# Refining an antibody Fv against a rhodanese domain-containing protein

The target, a rhodanese domain-containing protein: MTSSSAPVVVHPPGNDGGRRVQVDGEVLGVAYGVADLVEFLRRAGLEDAEQAVAADGGFIEWRGEGPGEWIA

The starting Fv: VH: QVQLVQSGSELKKPGASVRISCKASGYTSTLLPVNWVRQAPGQGLEWMGWINIYNSKPTYAQAFTGRFVFSLDTSVNTAYLQINSLEAGDTAVYYCARPKIGLRGGLAYWGQGTLVTVSS VL: QSALTQPPSASGSPGQSVTISCTGTSSDIGGYDYVSWYQQHPGSAPKLIIYEVSKRPSGVPDRFSGSKSGNTASLTVSGLQAEDEADYYCSSRASSTPRVFGGGTKLTVL

A model of the two together, with the target as the first chain:
Amino acid sequence: MTSSSAPVVVHPPGNDGGRRVQVDGEVLGVAYGVADLVEFLRRAGLEDAEQAVAADGGFIEWRGEGPGEWIA
Amino acid sequence: QVQLVQSGSELKKPGASVRISCKASGYTSTLLPVNWVRQAPGQGLEWMGWINIYNSKPTYAQAFTGRFVFSLDTSVNTAYLQINSLEAGDTAVYYCARPKIGLRGGLAYWGQGTLVTVSS
Amino acid sequence: QSALTQPPSASGSPGQSVTISCTGTSSDIGGYDYVSWYQQHPGSAPKLIIYEVSKRPSGVPDRFSGSKSGNTASLTVSGLQAEDEADYYCSSRASSTPRVFGGGTKLTVL
């Protein structure tokens, strides 16, 4: 079992403020905001990605630093 | 190495219930829902609905909003389809199917199917 | 019931090409790029052969190709081989439902 029960892991921001997005151990890319995150999840196959991210019922593990302004 | 293994065939009488299991082995995404698909003898594929793993919330196709119940036991990586008040028209092969991350809109993994026969 | 219309049968000789159509509406095939195609041999589970209109999963030969124009998606099987004899189903997202299948096409290799 992974150390995270959430399907999505968002890693701490790098020097440019971008955050690596990981799903089930695979890095999908670097997101610079919620729109990038939603698009990565849509490309991964999550058809209701915007709604799922907005609800955030344990769906995303935010490492190091929380979501900040990405999730209102 | 990803496999979806379904429970064995069932012979039931009208009015009974049946529960079909679908156990994932190997790595599978928890992001994407488990789908259920019906195929009556000699007929095409029919999407029954899906269940989100992370919140256990089912979505049913309109034709399947009554007697069909999706559920999960995530502790054993298993999805269930329960069919209540079985009718002769429920005779079919029932498949579980799951998407693969990155294959948008595609059901990449399929169980072997479970034949349910409803006979009086 | 199927919201997507496929011909009930198609046929071709070994080495030829066959195209199977899948016609929907602007509310499904026309409105989304989520067309997938499945091959099913008798007694077996369906197998994904095309996703996202035209993409092939790893291990699917490039003689299988997909496309769409307007509200009609197409699967083309070129260089027909005996093992291509199977049922073929299209599928799409729709505005009213996350998934819908076509009625299926029985492909016979003569």

At the start, CDR-H1 lay against target Asp24 and a hydrophobic patch of Pro7, Val23, Leu41, Leu46 and Phe59. CDR-H3 met the helical Arg43 and Ala44, while VL faced the acidic loop residues Glu47 and Asp48.

All structures and outcomes here were computed, not measured. Numbering is sequential along each chain; antibody residues are marked VH or VL, and all others are the target's.

## Trial 1: VH Ser29Tyr and Gly102Tyr

VH Ser29Tyr with Gly102Tyr was predicted to improve binding and was kept. VH Tyr29 traded serine's hydrogen bond to Asp24 for packing there and a hydrogen bond to Glu26. VH Tyr102 preserved glycine's backbone hydrogen bond with Ala44 and added packing against Arg43 and Ala44. Either ring may have helped by burying more surface.

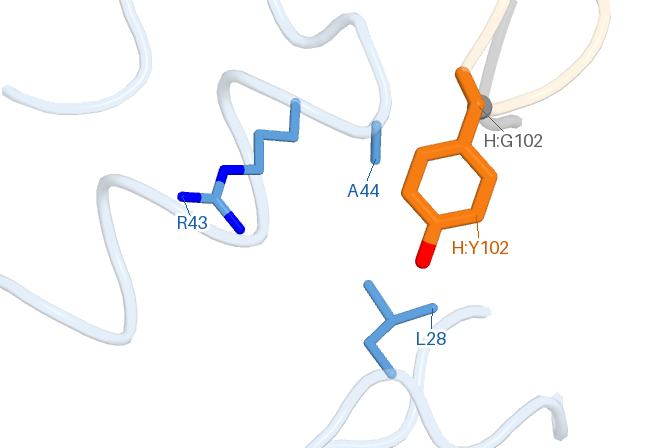
VH Gly102Tyr beside Leu28, Arg43 and Ala44, with the old side chain gray, the new one orange and target residues blue. The close-ups each come from a single predicted structure, whose polar contacts are dashed; the description keeps to bonds found in a majority of the models.

## Trial 2: VH Tyr102Ser and Arg104Ile

VH Tyr102Ser and Arg104Ile brought a large predicted loss, and the complex could not be modelled reliably. Both original side chains had rested on Arg43, with VH Arg104 also touching Gly45. Shorter replacements may have left this helix end uncovered.

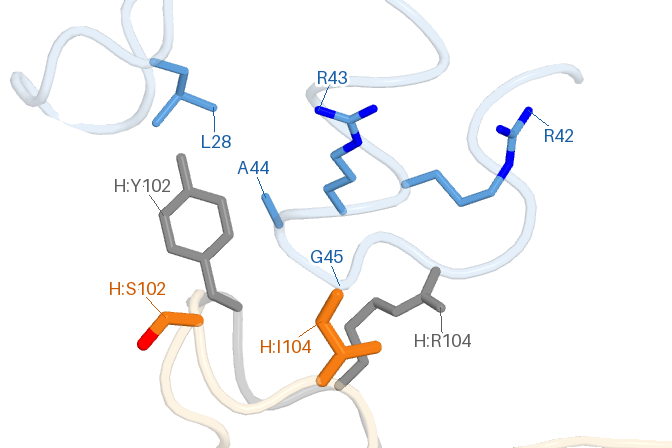
VH Tyr102Ser and Arg104Ile overlaid on the earlier pose, near Arg43, Ala44 and Gly45.

## Trial 3: VH Asn55Arg, VH Arg104Asn and VL Pro98Lys

Combining VH Asn55Arg, VH Arg104Asn and VL Pro98Lys ranked far lower, with no dependable placement. Only VH Arg104 had steadily touched the target, making it a suspect, though losing the proline could also have loosened CDR-L3.

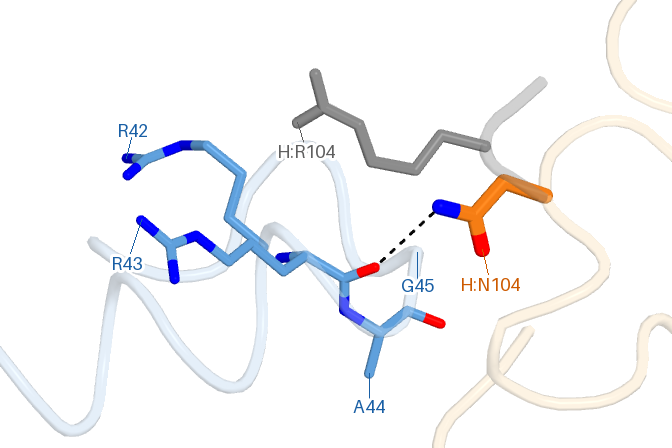
VH Arg104Asn near Arg43 and Gly45.

## Trial 4: VH Tyr29Ser and VL Arg93Tyr

VH Tyr29Ser with VL Arg93Tyr was predicted to impair binding severely, leaving the pose uncertain. The changes removed the ring that contacted Asp24 and Glu26 and the charge that formed salt bridges with Glu47 and Asp48.

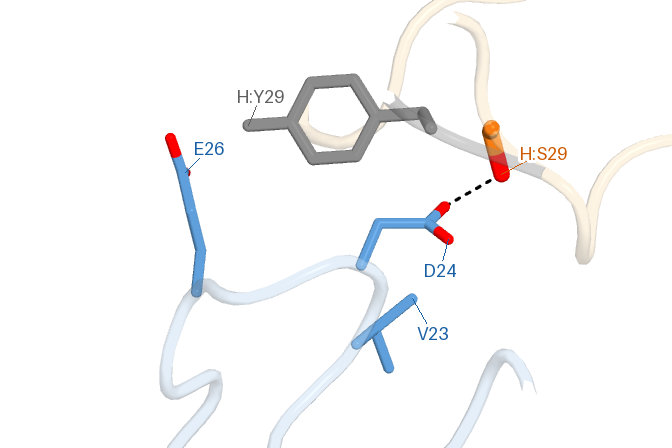
VH Tyr29Ser near Val23, Asp24 and Glu26.

## Trial 5: VH Trp50Tyr, VH Tyr102Phe and VL Arg93Gly

VH Trp50Tyr, VH Tyr102Phe and VL Arg93Gly gave a predicted gain and were carried forward. The pose shifted: VH Tyr29 moved onto Ser5, Ala6 and Pro7, and VH Phe102 added hydrophobic Leu28 to tyrosine's contacts. VH Trp50 had only grazed Glu47, and neither VH Tyr50 nor VL Gly93 made steady contact. The salt bridges of VL Arg93 were thus dispensable in this combination; perhaps the smaller residues let the target settle differently.

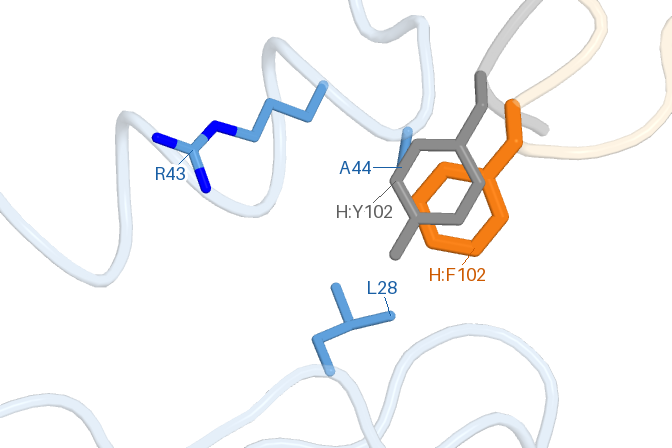
VH Tyr102Phe with Leu28, Arg43 and Ala44.

## Trial 6: VH Leu32Phe and VL Arg99Asn

A large predicted loss followed VH Leu32Phe and VL Arg99Asn, and no convincing complex emerged. The leucine had fitted against Gly45 and Leu46, where a rigid ring may be too bulky. Neutral asparagine could not replace the arginine's salt bridge to Glu47.

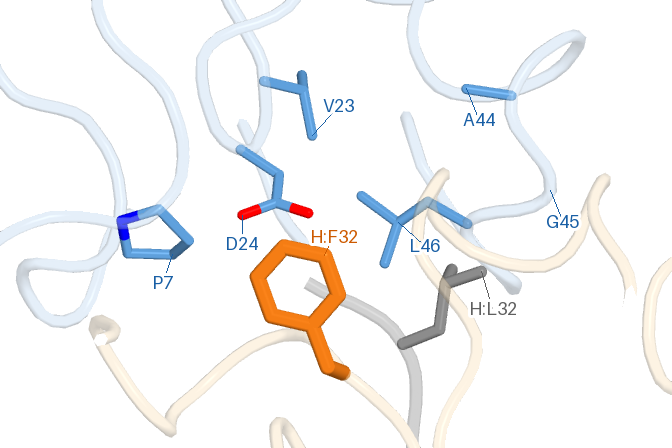
VH Leu32Phe near Ala44, Gly45 and Leu46.

## Trial 7: VH Tyr27Arg and Arg98Lys

VH Tyr27Arg with Arg98Lys ranked higher and became the best design so far. Neither position touched the target steadily before or after, VH Tyr27 having already lost its initial hold on Asp24. VH Thr30 gained packing on Asp24 and VH Leu31 on Pro7, suggesting an indirect adjustment of CDR-H1.

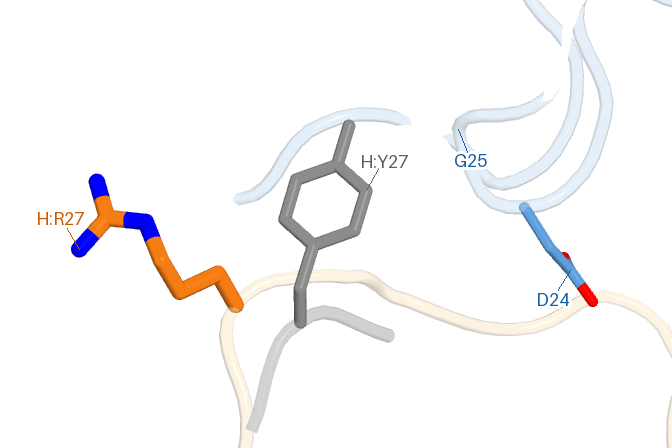
VH Tyr27Arg near Asp24 and Gly25.

## Trial 8: VH Phe102Tyr, VL Ser95Lys and VL Arg99Asp

VH Phe102Tyr, VL Ser95Lys and VL Arg99Asp were predicted to impair binding. The tyrosine kept phenylalanine's contacts, which points toward VL. VL Lys95 packed on Glu47 but gave up serine's hydrogen bond to the Gly45 backbone. VL Asp99 lost the salt bridge to Glu47, and VL Ala94 and Thr97 also let go of that glutamate.

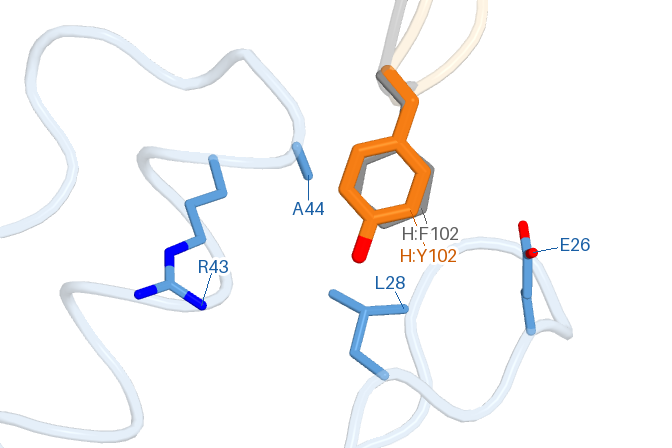
VH Phe102Tyr beside Leu28, Arg43 and Ala44.

## Trial 9: VH Leu31Lys and Leu32Gln

With VH Leu31Lys and Leu32Gln the design ranked far lower and had no trustworthy pose. VH Leu31 had nestled among Pro7, Val23, Leu46 and Phe59, with VH Leu32 alongside on Gly45 and Leu46. Burying charged or polar groups on this greasy surface would probably be costly.

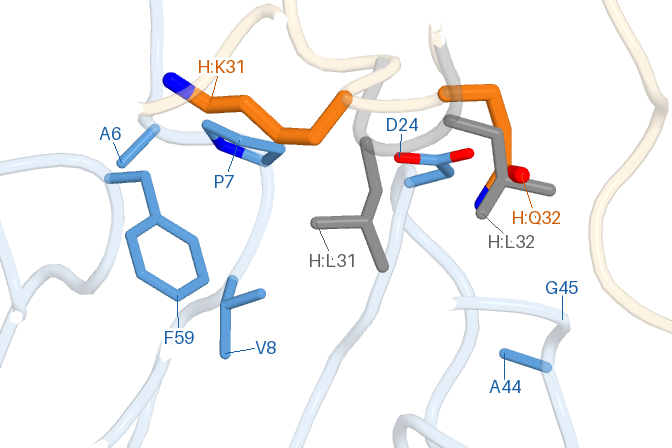
VH Leu31Lys and Leu32Gln overlaid on the earlier pose, near Pro7, Gly45 and Phe59.

## Trial 10: VH Tyr29Ser and Phe102Gly

VH Tyr29Ser and Phe102Gly, both returns to starting residues, produced a large predicted loss. VH Ser29 and Thr30 regained hydrogen bonds to Asp24, and VH Gly102 kept the backbone bond with Ala44. Gone was the ring packing on Ser5 to Pro7 and on Leu28, Arg43 and Ala44, while VH Leu32 and Tyr54 slipped off Leu46. Hydrogen bonds apparently could not compensate for that packing.

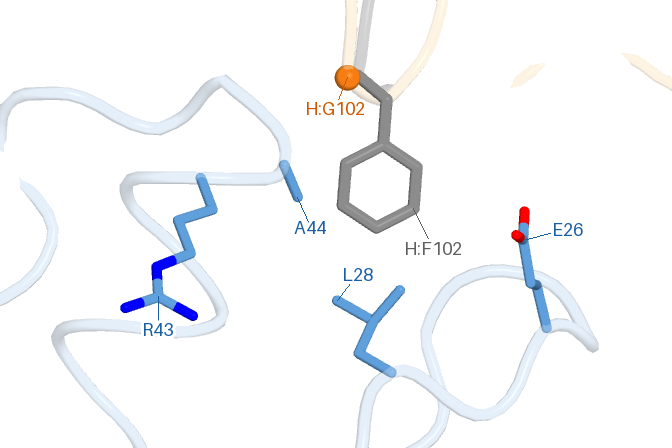
VH Phe102Gly near Leu28, Arg43 and Ala44.

## Trial 11: VL Ser95Asn and Ser96Asp

VL Ser95Asn with Ser96Asp ranked lower. The asparagine retained serine's contacts with Gly45. VL Ser96 had hydrogen-bonded to Gly45 and Glu47; aspartate bonded to the backbone of Glu47 and Asp48 but brought its negative charge close to theirs. VL Thr97 lost its hold on Glu47. Repulsion plausibly outweighed a new salt bridge from VH Arg104 to Glu47.

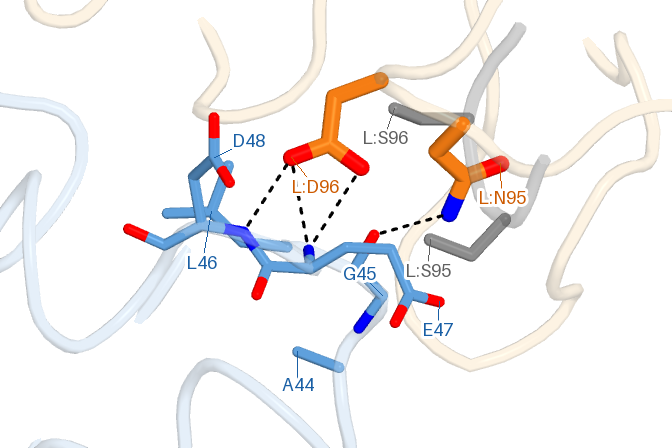
VL Ser95Asn and Ser96Asp near Gly45, Glu47 and Asp48, with the old binder overlaid on the new pose.

## Trial 12: VH Leu32Tyr and Arg104Leu

VH Leu32Tyr and Arg104Leu were predicted to impair binding greatly, and the arrangement was unresolved. Both original residues had packed on Gly45. Since glycine exposes bare backbone, its neighbours may need a close fit that these shapes missed.

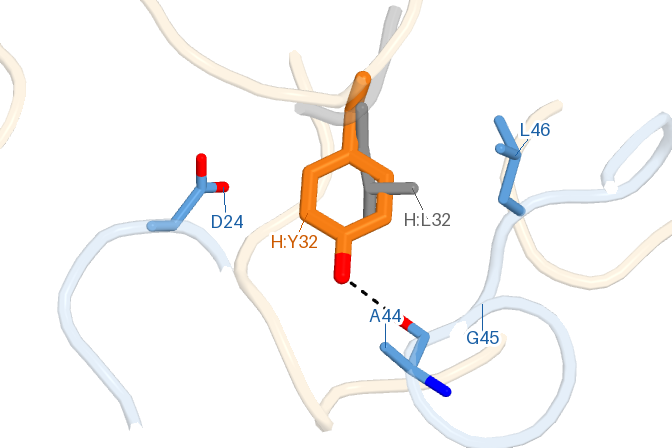
VH Leu32Tyr near Gly45 and Leu46.

## Trial 13: VH Phe102Thr, VL Ser96Asn and VL Arg99Glu

The predicted loss from VH Phe102Thr, VL Ser96Asn and VL Arg99Glu was large, with no reliable structure to inspect. Threonine lacks the ring that reached Leu28, asparagine may not reproduce serine's short-range hydrogen bonds, and glutamate would be expected to repel Glu47.

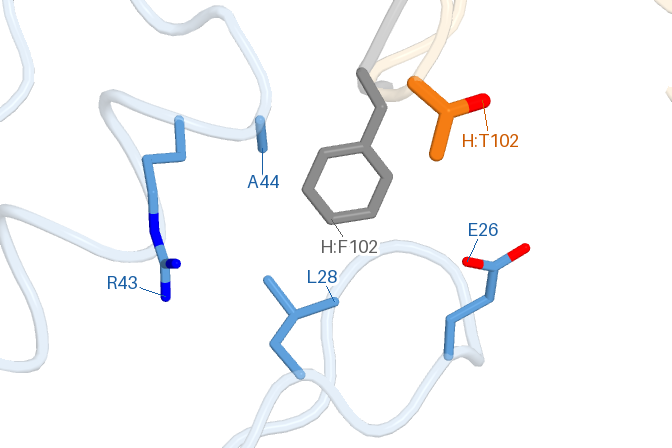
VH Phe102Thr overlaid on the earlier pose, near Leu28, Arg43 and Ala44.

## Trial 14: VH Leu32Arg, VH Phe102Tyr and VL Arg99Pro

VH Leu32Arg, VH Phe102Tyr and VL Arg99Pro ranked far lower, their placement unclear. Tyrosine had fitted at VH 102 before. Likelier causes were a charge beside Leu46 and a proline that removed the Glu47 salt bridge while constraining CDR-L3.

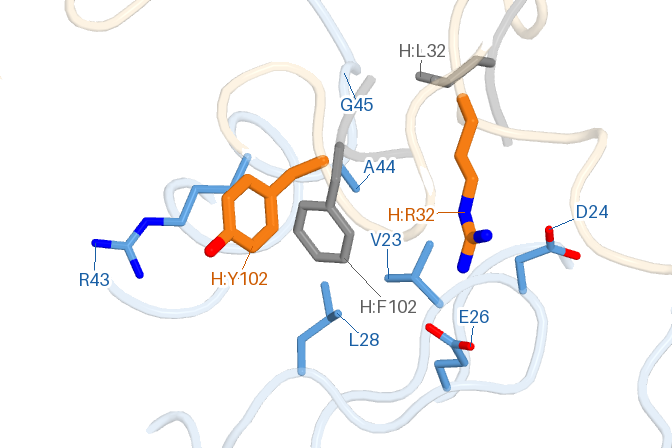
VH Phe102Tyr and Leu32Arg near Leu28, Arg43, Ala44 and Gly45.

## Trial 15: VH Leu32Gln and VL Thr97Lys

For VH Leu32Gln with VL Thr97Lys, the predicted loss was again large and the pose undetermined. Glutamine made the partner of Leu46 polar. Lysine's charge might suit Glu47, but it replaced a threonine already hydrogen-bonded to that residue through both backbone and side chain.

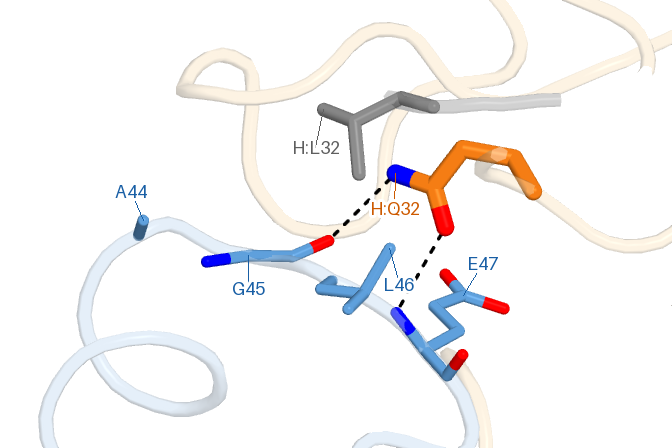
VH Leu32Gln near Gly45 and Leu46.

## Trial 16: VH Leu32Val, VH Tyr54Lys and VL Ser96Arg

VH Leu32Val, VH Tyr54Lys and VL Ser96Arg ranked far lower and yielded no credible complex. VH Tyr54 had covered Leu46, Ala52 and Phe59 while hydrogen-bonding to Asp48, a double role that lysine would probably fill poorly. Valine may have been too short to reach Leu46, and arginine too large for serine's niche.

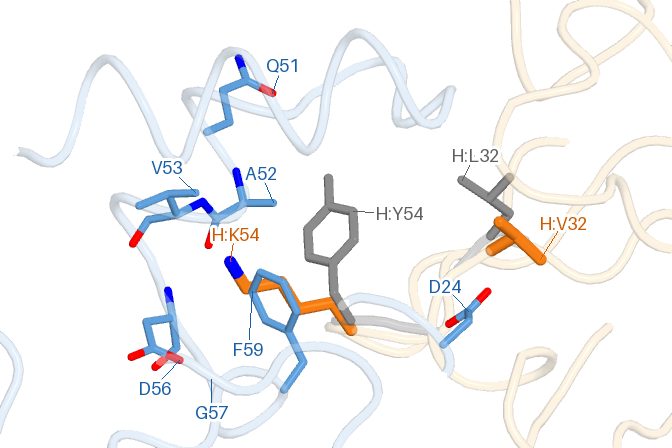
VH Tyr54Lys and Leu32Val overlaid on the earlier pose, near Asp24, Ala52 and Phe59.

## The resulting design

The best design overall came from trial 7: VH: QVQLVQSGSELKKPGASVRISCKASGRTYTLLPVNWVRQAPGQGLEWMGYINIYNSKPTYAQAFTGRFVFSLDTSVNTAYLQINSLEAGDTAVYYCAKPKIFLRGGLAYWGQGTLVTVSS VL: QSALTQPPSASGSPGQSVTISCTGTSSDIGGYDYVSWYQQHPGSAPKLIIYEVSKRPSGVPDRFSGSKSGNTASLTVSGLQAEDEADYYCSSGASSTPRVFGGGTKLTVL

It carried VH Tyr27Arg, Ser29Tyr, Trp50Tyr, Arg98Lys and Gly102Phe, plus VL Arg93Gly. It ranked far higher than the start, although its predicted interface was only moderately confident.

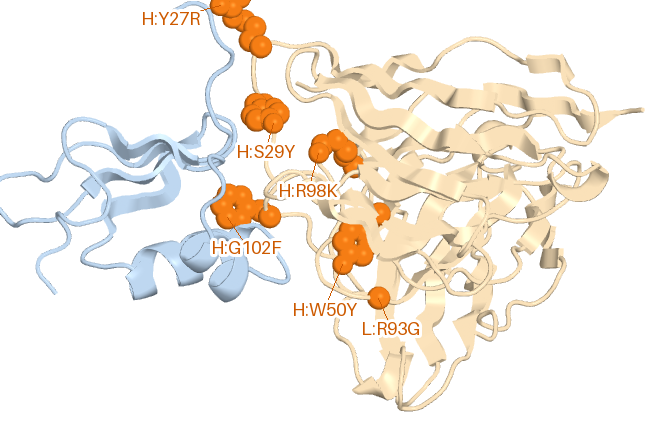
The whole final complex, with the target pale blue, the binder pale orange and changed side chains as orange spheres.

## What this target wants from a binder

Changes always came in groups, so individual preferences are inferences. The predictions favor hydrophobic cover for Pro7, Val23, Leu46 and Phe59, supplied by VH Leu31, Leu32 and Tyr54, with VH Ile101 also on Val23. They favor flanking aromatic rings: tyrosine at VH 29 over Ser5 to Pro7, and phenylalanine or perhaps tyrosine at VH 102 over Leu28, Arg43 and Ala44.

Around Gly45 and Glu47, they favor small hydroxyl-bearing residues at VL 95 to 97, with arginines at VL 99 for the salt bridge and VH 104 for packing. VL 93 could be as small as glycine.

They argue against acidic side chains facing Glu47 and Asp48, long basic ones replacing those serines and threonine, polar groups on the hydrophobic patch, and shrinking the rings. Every variant that replaced VH Leu32 or Arg104 ranked far lower, so both are best left in place.